The starting design is an antibody Fv set against a toxin from Syntrophomonadaceae, or possibly one domain of it.

Target: MADGEVRPRSEVISYLQDIHAKLMLDKINNLIIWPRADRKNERCMEELGLRHNDVADILQSLDEKHYHETVPDFDFPGERLWVFLYQYYEHVLYIKIKLRARVICVSFHGNEYED

Starting design: VH: EVQLVQSGAEVKKPGASVKVSCKASGYTFTYGNMYWVRQAPGQGLEWIGEIDPKHGYTNFNEKFKSRATLTVDTSTSTAYLELSSLRSEDTAVYYCARGGLLEYWGQGTLVTVSS VL: DIQMTQSPSSLSASVGDRVTITCKASQNVYASLAWFQQKPGKAPKGLIYSADELQSGVPSRFSGSGSGTDFTLTISSLQPEDFATYYCQQFYSIETTFGQGTKVEIK

Backbone model:
């Protein structure tokens, strides 16, 4: 599967429960905000005045209504990335995460920007 | 109460393997990552790796990746570290710890590697 | 990986002194840094998470500050029970790493 697919609602709920459990134990040490080469995640956080634990709080707020699609991680074959769209004041945030022992937030930026 | 109880001290020859156990109680074993840290006599803390007991994902300090194996037995709520090809430099106290804000550490297991 | 360098390696201080320990990361770790205390023969104990957040049950004389690459643990008025070795740890990368430790001894 090269393109995104939509997973069953029950699978999304279960996945979010796993994410939330990790972050409930430790919002900071169980969350890696990926240092992208293009710095989109960092730039978004700076522009919105968000700290690491604010991102964790947003991830804790995700539910299945925010779910958009699941895509393969081409940089790490066999892994998948879960995409969510989240309304934050006047912004729609494009959020892409995976679970690899810790929660990895690969994308965190405005939806208007190309990922 | 959360407890992590480790197996007893071990004495090994160079080239052998050791398997340290860490039995968890007082929490849902599959929702907390287990990580392993060692401390050589008179030295600092060194992270070995971590395991997600629910999904089996592991991450390793690159130094240990070729020699360390992390496993869990969810039926007994027990995590295991196996370290192979032991050298005298592997003499250390080995700790298991559950990550999170309320971190819980095992009592430590002394592994002595001597000829 | 991200190297964490603490200074000083050791220090001697008297009860009541203000003690400052620094931790420098080889690259930006934002606020993804924790501090631990370890007494001889014991497992480490968490003190500070998210660079400046006090763990539950830790006395208010402990505080953390910094972000990016430069971090500080401060003990505002050293107590007899604070003689220990202190470690920083970064969690920004998958390969989490500790500083080498700072031993605080009584003068």
């Amino acid at each position: 599967m090269a393109d995104g697919e939509v997973r069953p609602r029950s699978e999304v709920i279960s996945y979010l429960q796993d994410i939330h459990a990790k972050l409930m134990l430790d919002k900071i040490n169980n969350l890696i905000i990926w240092p992208r080469a293009d710095r989109k995640n960092e730039r978004c956080m700076e522009e919105l005045g968000l700290r690491h634990n604010d991102v964790a709080d947003i991830l804790q707020s995700l539910d299945e209504k925010h779910y958009h699609e699941t895509v393969p991680d081409f940089d790490f074959p066999g892994e998948r990335l879960w995409v969510f769209l989240y309304q934050y004041y006047e912004h729609v945030l494009y959020i892409k995460i995976k679970l690899r022992a810790r929660v990895i937030c690969v994308s965190f930026h405005g939806n208007e920007y190309e990922d | 109460e959360v407890q992590l109880v480790q197996s007893g001290a071990e004495v090994k020859k160079p080239g052998a393997s050791v398997k340290v156990s860490c039995k968890a109680s007082g929490y849902t074993f599959t929702y907390g990552n287990m990580y392993w840290v060692r401390q050589a006599p008179g030295q600092g803390l060194e992270w070995i790796g971590e395991i997600d007991p629910k999904h089996g994902y592991t991450n390793f300090n690159e130094k240990f990746k070729s020699r360390a194996t992390l496993t869990v037995d969810t039926s007994t709520s027990t995590a295991y570290l196996e370290l192979s090809s032991l050298r005298s430099e592997d003499t250390a106290v080995y700790y298991c710890a559950r990550g999170g804000l309320l971190e819980y550490w095992g009592q430590g297991t002394l592994v002595t590697v001597s000829s | 990986d991200i190297q964490m360098t603490q200074s000083p390696s050791s220090l001697s201080a008297s009860v009541g002194d203000r003690v400052t320990i620094t931790c420098k990361a080889s690259q930006n770790v934002y606020a993804s840094l924790a501090w631990f205390q370890q007494k001889p023969g014991k497992a480490p104990k968490g003190l500070i998470y998210s660079a400046d957040e006090l763990q539950s049950g830790v006395p208010s004389r402990f505080s953390g500050s910094g972000s990016g690459t430069d971090f500080t643990l401060t003990i505002s008025s050293l107590q007899p029970e604070d003689f220990a070795t202190y470690y920083c740890q970064q969690f920004y990368s998958i390969e989490t790493t500790f500083g080498q430790g700072t031993k605080v001894e009584i003068k």

Binder residues are marked HC (heavy chain) or LC (light chain), and unmarked residues belong to the target. Numbering is sequential along each chain. All structures and changes in binding described here are computed, not measured.

HC Lys54 and HC Asp52 form salt bridges with Asp18 and Lys22 on a target helix. CDR-H2 also meets the loop from Arg100 to Arg102, where HC Glu50 pairs with Arg102. The light chain covers Ile28, Asn29 and a largely hydrophobic patch around Ile32.

Problem 1. HC Asn33 hydrogen-bonds to Lys22 and Ala101, HC Tyr57 covers Leu99 through Ala101, and HC Leu101 contacts Leu25 and Asp26. What does HC Asn33Asp/Tyr57Ser/Leu101Lys do?

Solution. Predicted affinity is far lower, and no reliable pose emerges. Losing the asparagine's hydrogen-bond donor may matter, but the three effects cannot be separated.

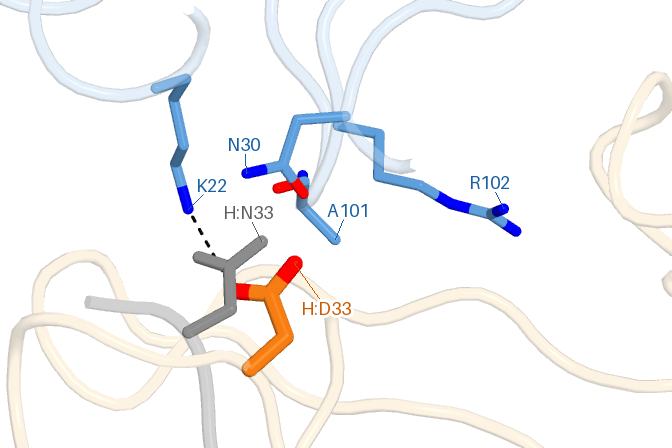
HC Asn33Asp, old side chain gray and new orange, with target Lys22, Asn30, Ala101 and Arg102 in blue. Each close-up shows one of several predicted models, with close polar atoms joined by dashes; the text follows the consensus of the predictions, so the two can differ.

Problem 2. HC Tyr57 lies against Arg100, LC Ser32 hydrogen-bonds to His52, and LC Phe91 contacts Asn29 and Arg102. How does HC Tyr57Glu with LC Ser32Leu/Phe91Ser fare?

Solution. It ranks far worse and cannot be placed with confidence. Removing two aromatic rings and a hydrogen bond probably costs too much.

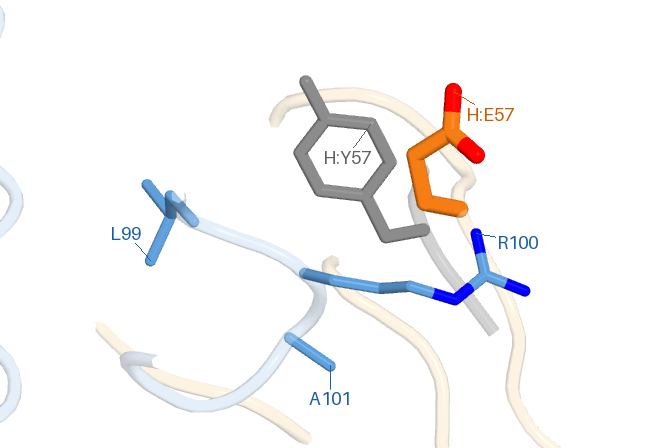
HC Tyr57Glu, overlaid on the earlier pose, beside Leu99, Arg100 and Ala101.

Problem 3. HC Gly100 grazes Leu25 and Asp26. What follows from HC Gly100Gln?

Solution. The variant ranks worse. Glutamine reaches Trp34, but the pose shifts, and packing is lost between HC Tyr31 and Ala21 and between HC Asn33 and Ala101. There seems to be little room for this side chain.

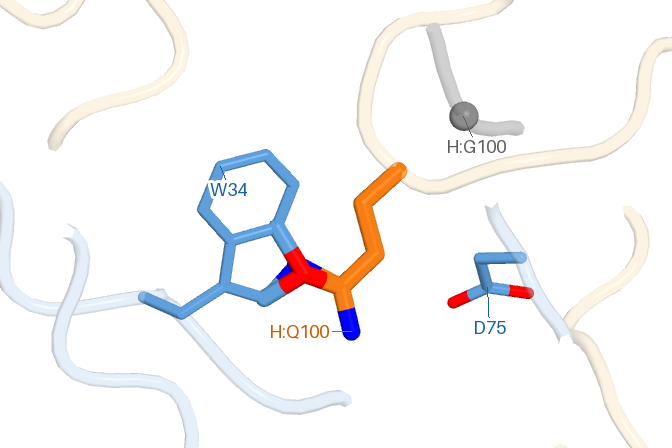
HC Gly100Gln near Trp34 and Asp75, with the old binder overlaid on the new pose.

Problem 4. HC Tyr57 rests on Leu99, Arg100 and Ala101. What happens with HC Tyr57Leu alone?

Solution. Predicted affinity falls sharply, leaving no dependable pose. A branched, wholly nonpolar side chain may fit this loop poorly.

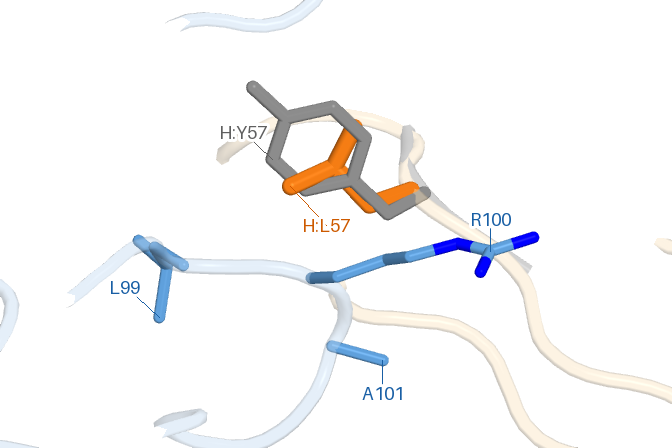
HC Tyr57Leu beside Leu99, Arg100 and Ala101.

Problem 5. LC Tyr30 only brushes Glu42. How does LC Tyr30Trp compare?

Solution. The ranking is essentially unchanged, so the starting design remains the current lead. Tryptophan lies against Glu42 and Met45, but HC Tyr31 leaves Ala21, perhaps cancelling the gain.

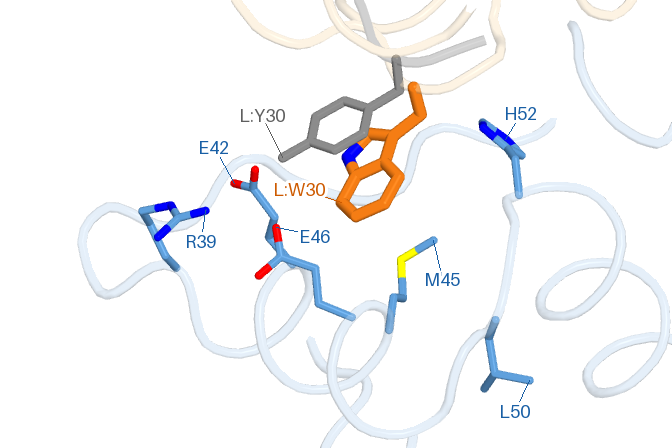
LC Tyr30Trp near Glu42, Met45 and His52.

Problem 6. HC Tyr57 covers Leu99 through Ala101, LC Phe91 meets Asn29, and LC Ile94 sits against Ile32 and Ile104. What comes of HC Tyr57Ser with LC Phe91Leu/Ile94Leu?

Solution. Predicted affinity is higher, and this becomes the current lead. HC Ser57 touches Arg100 and hydrogen-bonds to the Ala101 backbone. LC Leu91 contacts Ile28 and Asn29, and LC Leu94 contacts Trp34 and Ile104, although LC Ser93 loses its backbone bond to Arg102. A small hydroxyl may suit the loop while the leucines fit hydrophobic neighbours, but no substitution can take sole credit.

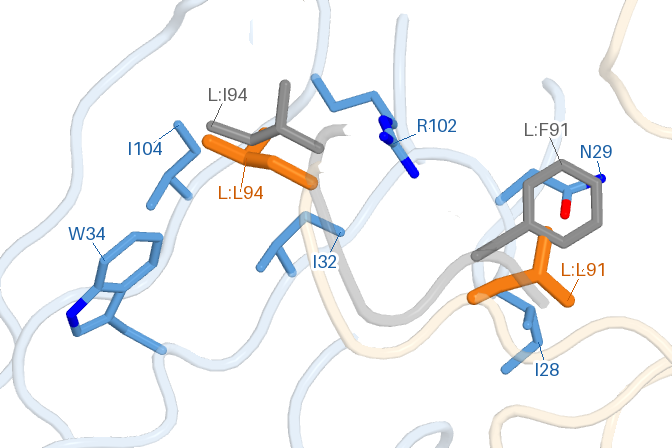
LC Phe91Leu/Ile94Leu with Ile28, Asn29, Ile32, Trp34, Arg102 and Ile104.

Problem 7. HC Asn33 now bonds to Lys22, Asn30 and Ala101, while HC Gly100 and HC Leu101 skim Asp26. Where does HC Asn33Asp/Gly100Gln/Leu101Lys rank?

Solution. It ranks far worse than the current lead, with no trustworthy pose. The glutamine was unfavorable alone, and aspartate may further disturb the hydrogen bonding.

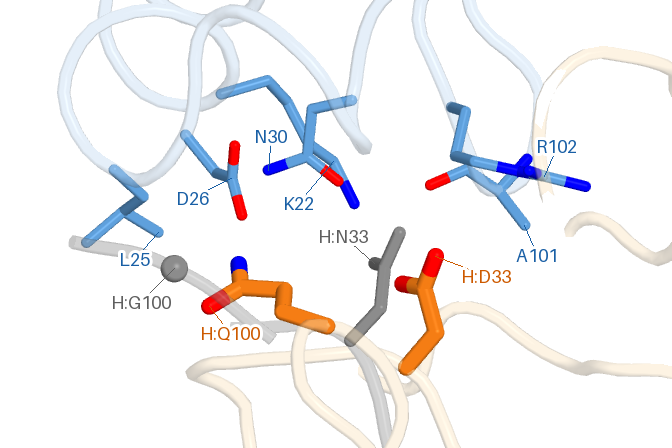
HC Asn33Asp/Gly100Gln near Lys22, Leu25, Asp26, Asn30 and Ala101.

Problem 8. HC Gly32 grazes Leu25, framework residue LC Tyr49 grazes Ile28, and LC Leu94 rests on Trp34 and Ile104. What does HC Gly32Ile with LC Tyr49Val/Leu94Tyr do?

Solution. It lowers predicted affinity. HC Ile32 meets Leu25, and LC Tyr94 adds target Ile32 and Arg100, but LC Val49 has no lasting contact and HC Asn33 stops packing against Ala101. The added bulk may disturb the fit nearby.

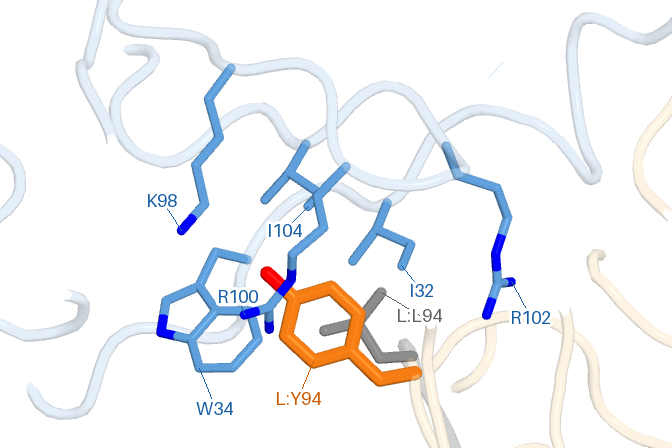
LC Leu94Tyr among target Ile32, Trp34, Arg100 and Ile104.

Problem 9. HC Gly100 skims Asp26 and Asn29, LC Ser93 skims Ile32 and Arg102, and LC Leu94 contacts Trp34, Arg102 and Ile104. How does HC Gly100Leu with LC Ser93Gly/Leu94Ile fare?

Solution. It ranks much worse, and its pose is uncertain. Crowding at HC position 100 would fit trial 3, though the new glycine could also loosen CDR-L3.

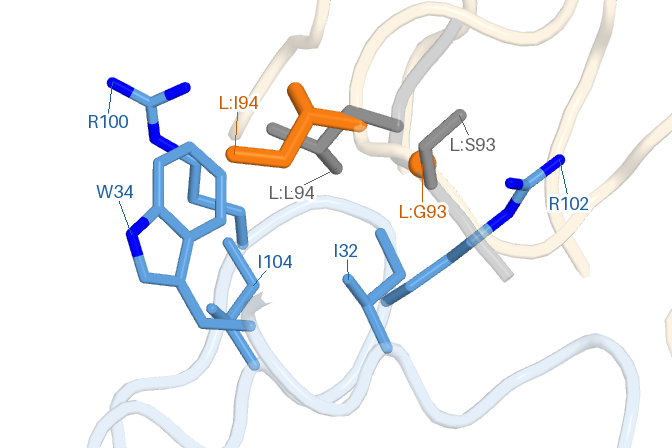
LC Ser93Gly/Leu94Ile near Ile32, Trp34, Arg102 and Ile104.

Problem 10. HC Asn33 links Lys22, Asn30 and Ala101, LC Leu91 touches Ile28 and Asn29, and LC Tyr92 leans on Pro35. What results from HC Asn33Val with LC Leu91His/Tyr92Met?

Solution. Predicted affinity is much lower, with no convincing pose. Valine cannot make the asparagine's side-chain hydrogen bonds, which is one plausible cause.

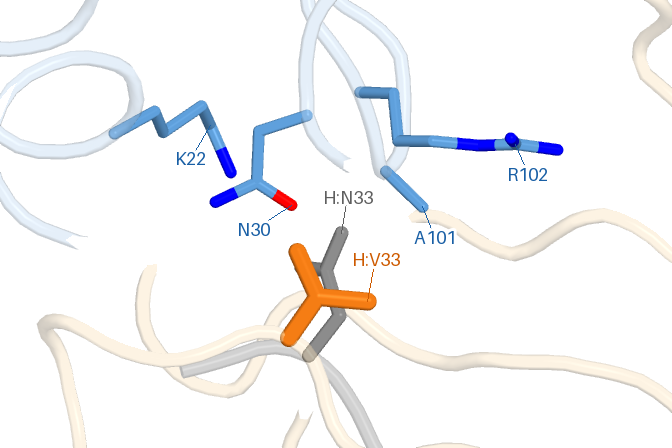
HC Asn33Val with Lys22, Asn30, Ala101 and Arg102.

Problem 11. LC Tyr92 leans on Pro35. What is the effect of LC Tyr92Gln?

Solution. The design ranks far better and becomes the current lead. Glutamine lies against Ile32 and hydrogen-bonds to the Ile33 backbone. LC Tyr30 trades Glu42 for Ile33 and His52, and LC Leu91 gains a backbone bond to Arg102. The slimmer amide probably lets the light chain settle against the target strand.

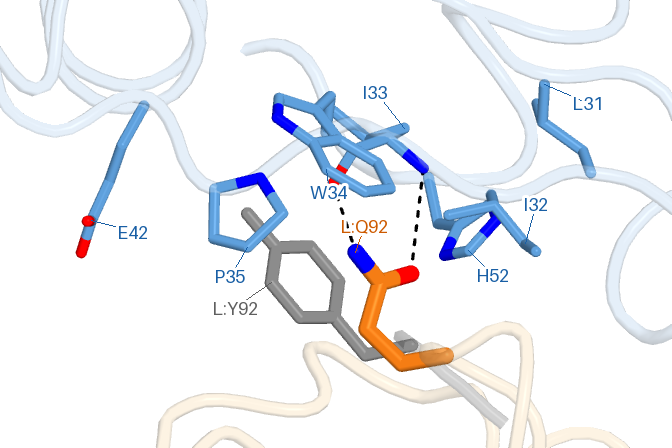
LC Tyr92Gln beside Ile32, Ile33, Pro35 and His52.

Problem 12. LC Ala31 lightly touches Ile28 and His52, and the LC Ser93 backbone now bonds to Arg102. How does LC Ala31Ser/Ser93Leu compare?

Solution. Predicted affinity is lower. The contacts at both positions persist and leucine adds Pro35, so they do not explain the decline.

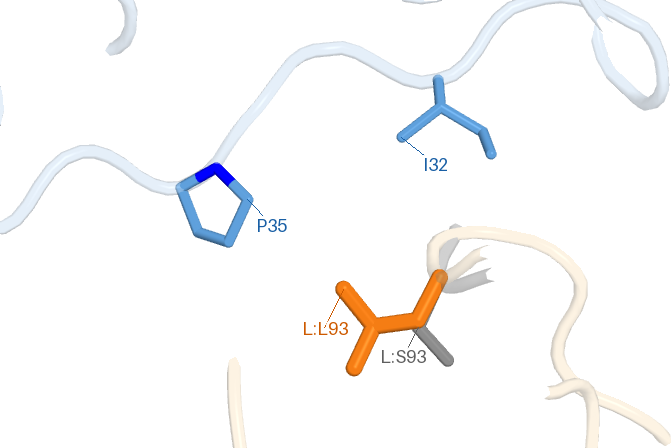
LC Ser93Leu near Ile32 and Pro35.

Problem 13. HC Glu50 packs against Ala101 and Arg102, forming a salt bridge with the latter. What does HC Glu50Asp change?

Solution. This trial ranks far worse. The salt bridge survives, but the packing disappears, as does the backbone bond from LC Leu91 to Arg102. Reach appears to matter as well as charge.

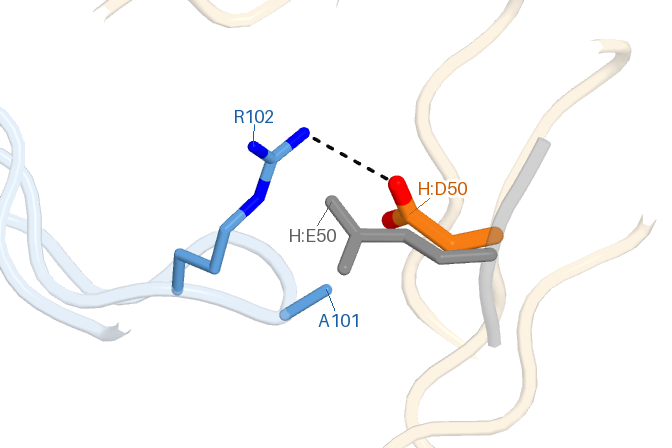
HC Glu50Asp with Ala101 and Arg102.

Problem 14. HC Asn33 hydrogen-bonds to Lys22 and the Ala101 backbone. What happens with HC Asn33Arg?

Solution. Predicted affinity drops steeply, and the binder has no reliable placement. Arginine is probably too long here, and it would bring positive charge close to Lys22 and Arg102.

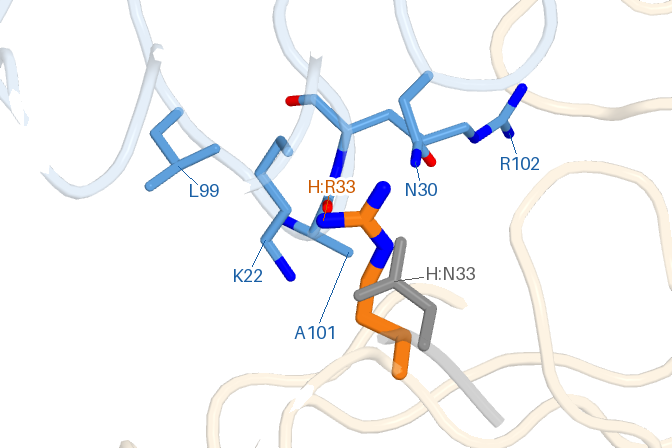
HC Asn33Arg, overlaid on the earlier pose, near Lys22, Ala101 and Arg102.

Problem 15. HC Leu101 rests on Asp26, while LC Leu33 has no persistent target contact. Where does HC Leu101Lys with LC Leu33Tyr rank?

Solution. It ranks better, and both substitutions join the current lead. HC Lys101 only brushes Met24 and Leu25, while the LC Tyr33 backbone hydrogen-bonds to Asn29. Tyrosine may reposition CDR-L1, though neither substitution is tested alone. The lysine's presence here suggests that its companions caused the losses in trials 1 and 7.

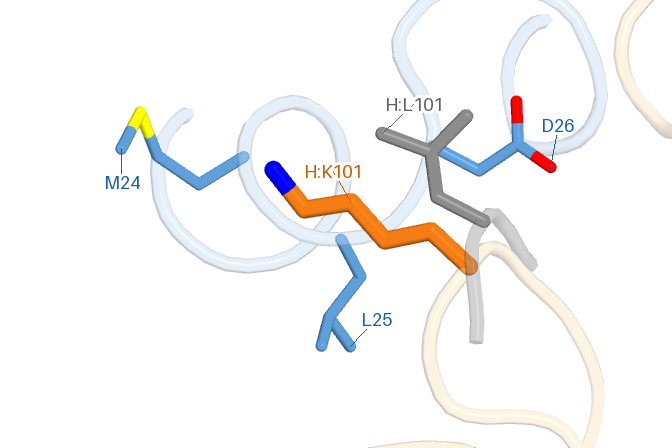
HC Leu101Lys near Met24, Leu25 and Asp26.

Problem 16. LC Tyr30 lies against target Ile33, Met45 and His52, and the LC Tyr33 backbone bonds to Asn29. What follows from LC Tyr30Val/Tyr33Ile?

Solution. Predicted affinity is far lower. LC Val30 keeps only His52, and LC Ile33 makes no stable contact. LC Ser32 also loses its bond to Asn29, and LC Gln92 its packing on the strand. One or both rings likely support this whole patch.

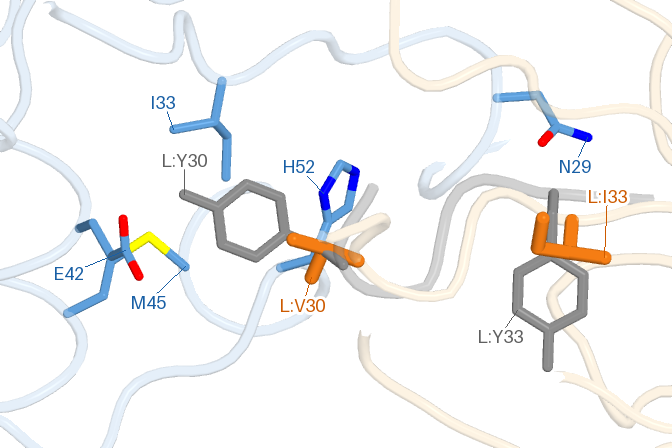
LC Tyr30Val/Tyr33Ile with target Asn29, Ile33, Met45 and His52.

The best design overall comes from trial 15 and ranks far better than the start. It carries HC Tyr57Ser/Leu101Lys and LC Leu33Tyr/Phe91Leu/Tyr92Gln/Ile94Leu, and its interface is modelled with confidence.

Final design: VH: EVQLVQSGAEVKKPGASVKVSCKASGYTFTYGNMYWVRQAPGQGLEWIGEIDPKHGSTNFNEKFKSRATLTVDTSTSTAYLELSSLRSEDTAVYYCARGGKLEYWGQGTLVTVSS VL: DIQMTQSPSSLSASVGDRVTITCKASQNVYASYAWFQQKPGKAPKGLIYSADELQSGVPSRFSGSGSGTDFTLTISSLQPEDFATYYCQQLQSLETTFGQGTKVEIK

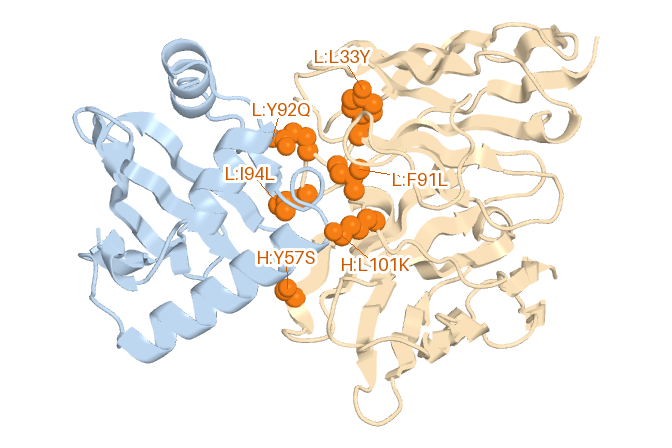
The final complex, target pale blue and binder pale orange, with side chains that differ from the start as orange spheres.

Against this target, the predictions favor a polar, closely fitted heavy chain. That means a short amide at HC 33 between Lys22 and Ala101, glutamate at HC 50 for Arg102, and complementary charges at HC 52 and HC 54, which were never varied. In the light chain they favor glutamine at LC 92 to bond with the strand backbone, and an aromatic ring at LC 30. Serine at HC 57, leucines at LC 91 and LC 94, tyrosine at LC 33 and lysine at HC 101 are supported only in combination.

The predictions argue against replacing HC Asn33, shortening HC Glu50, enlarging HC Gly100, placing leucine at HC 57, or removing both CDR-L1 tyrosines. Extra packing alone is a poor guide, since every rise in predicted affinity comes with a new hydrogen bond involving the backbone of one partner.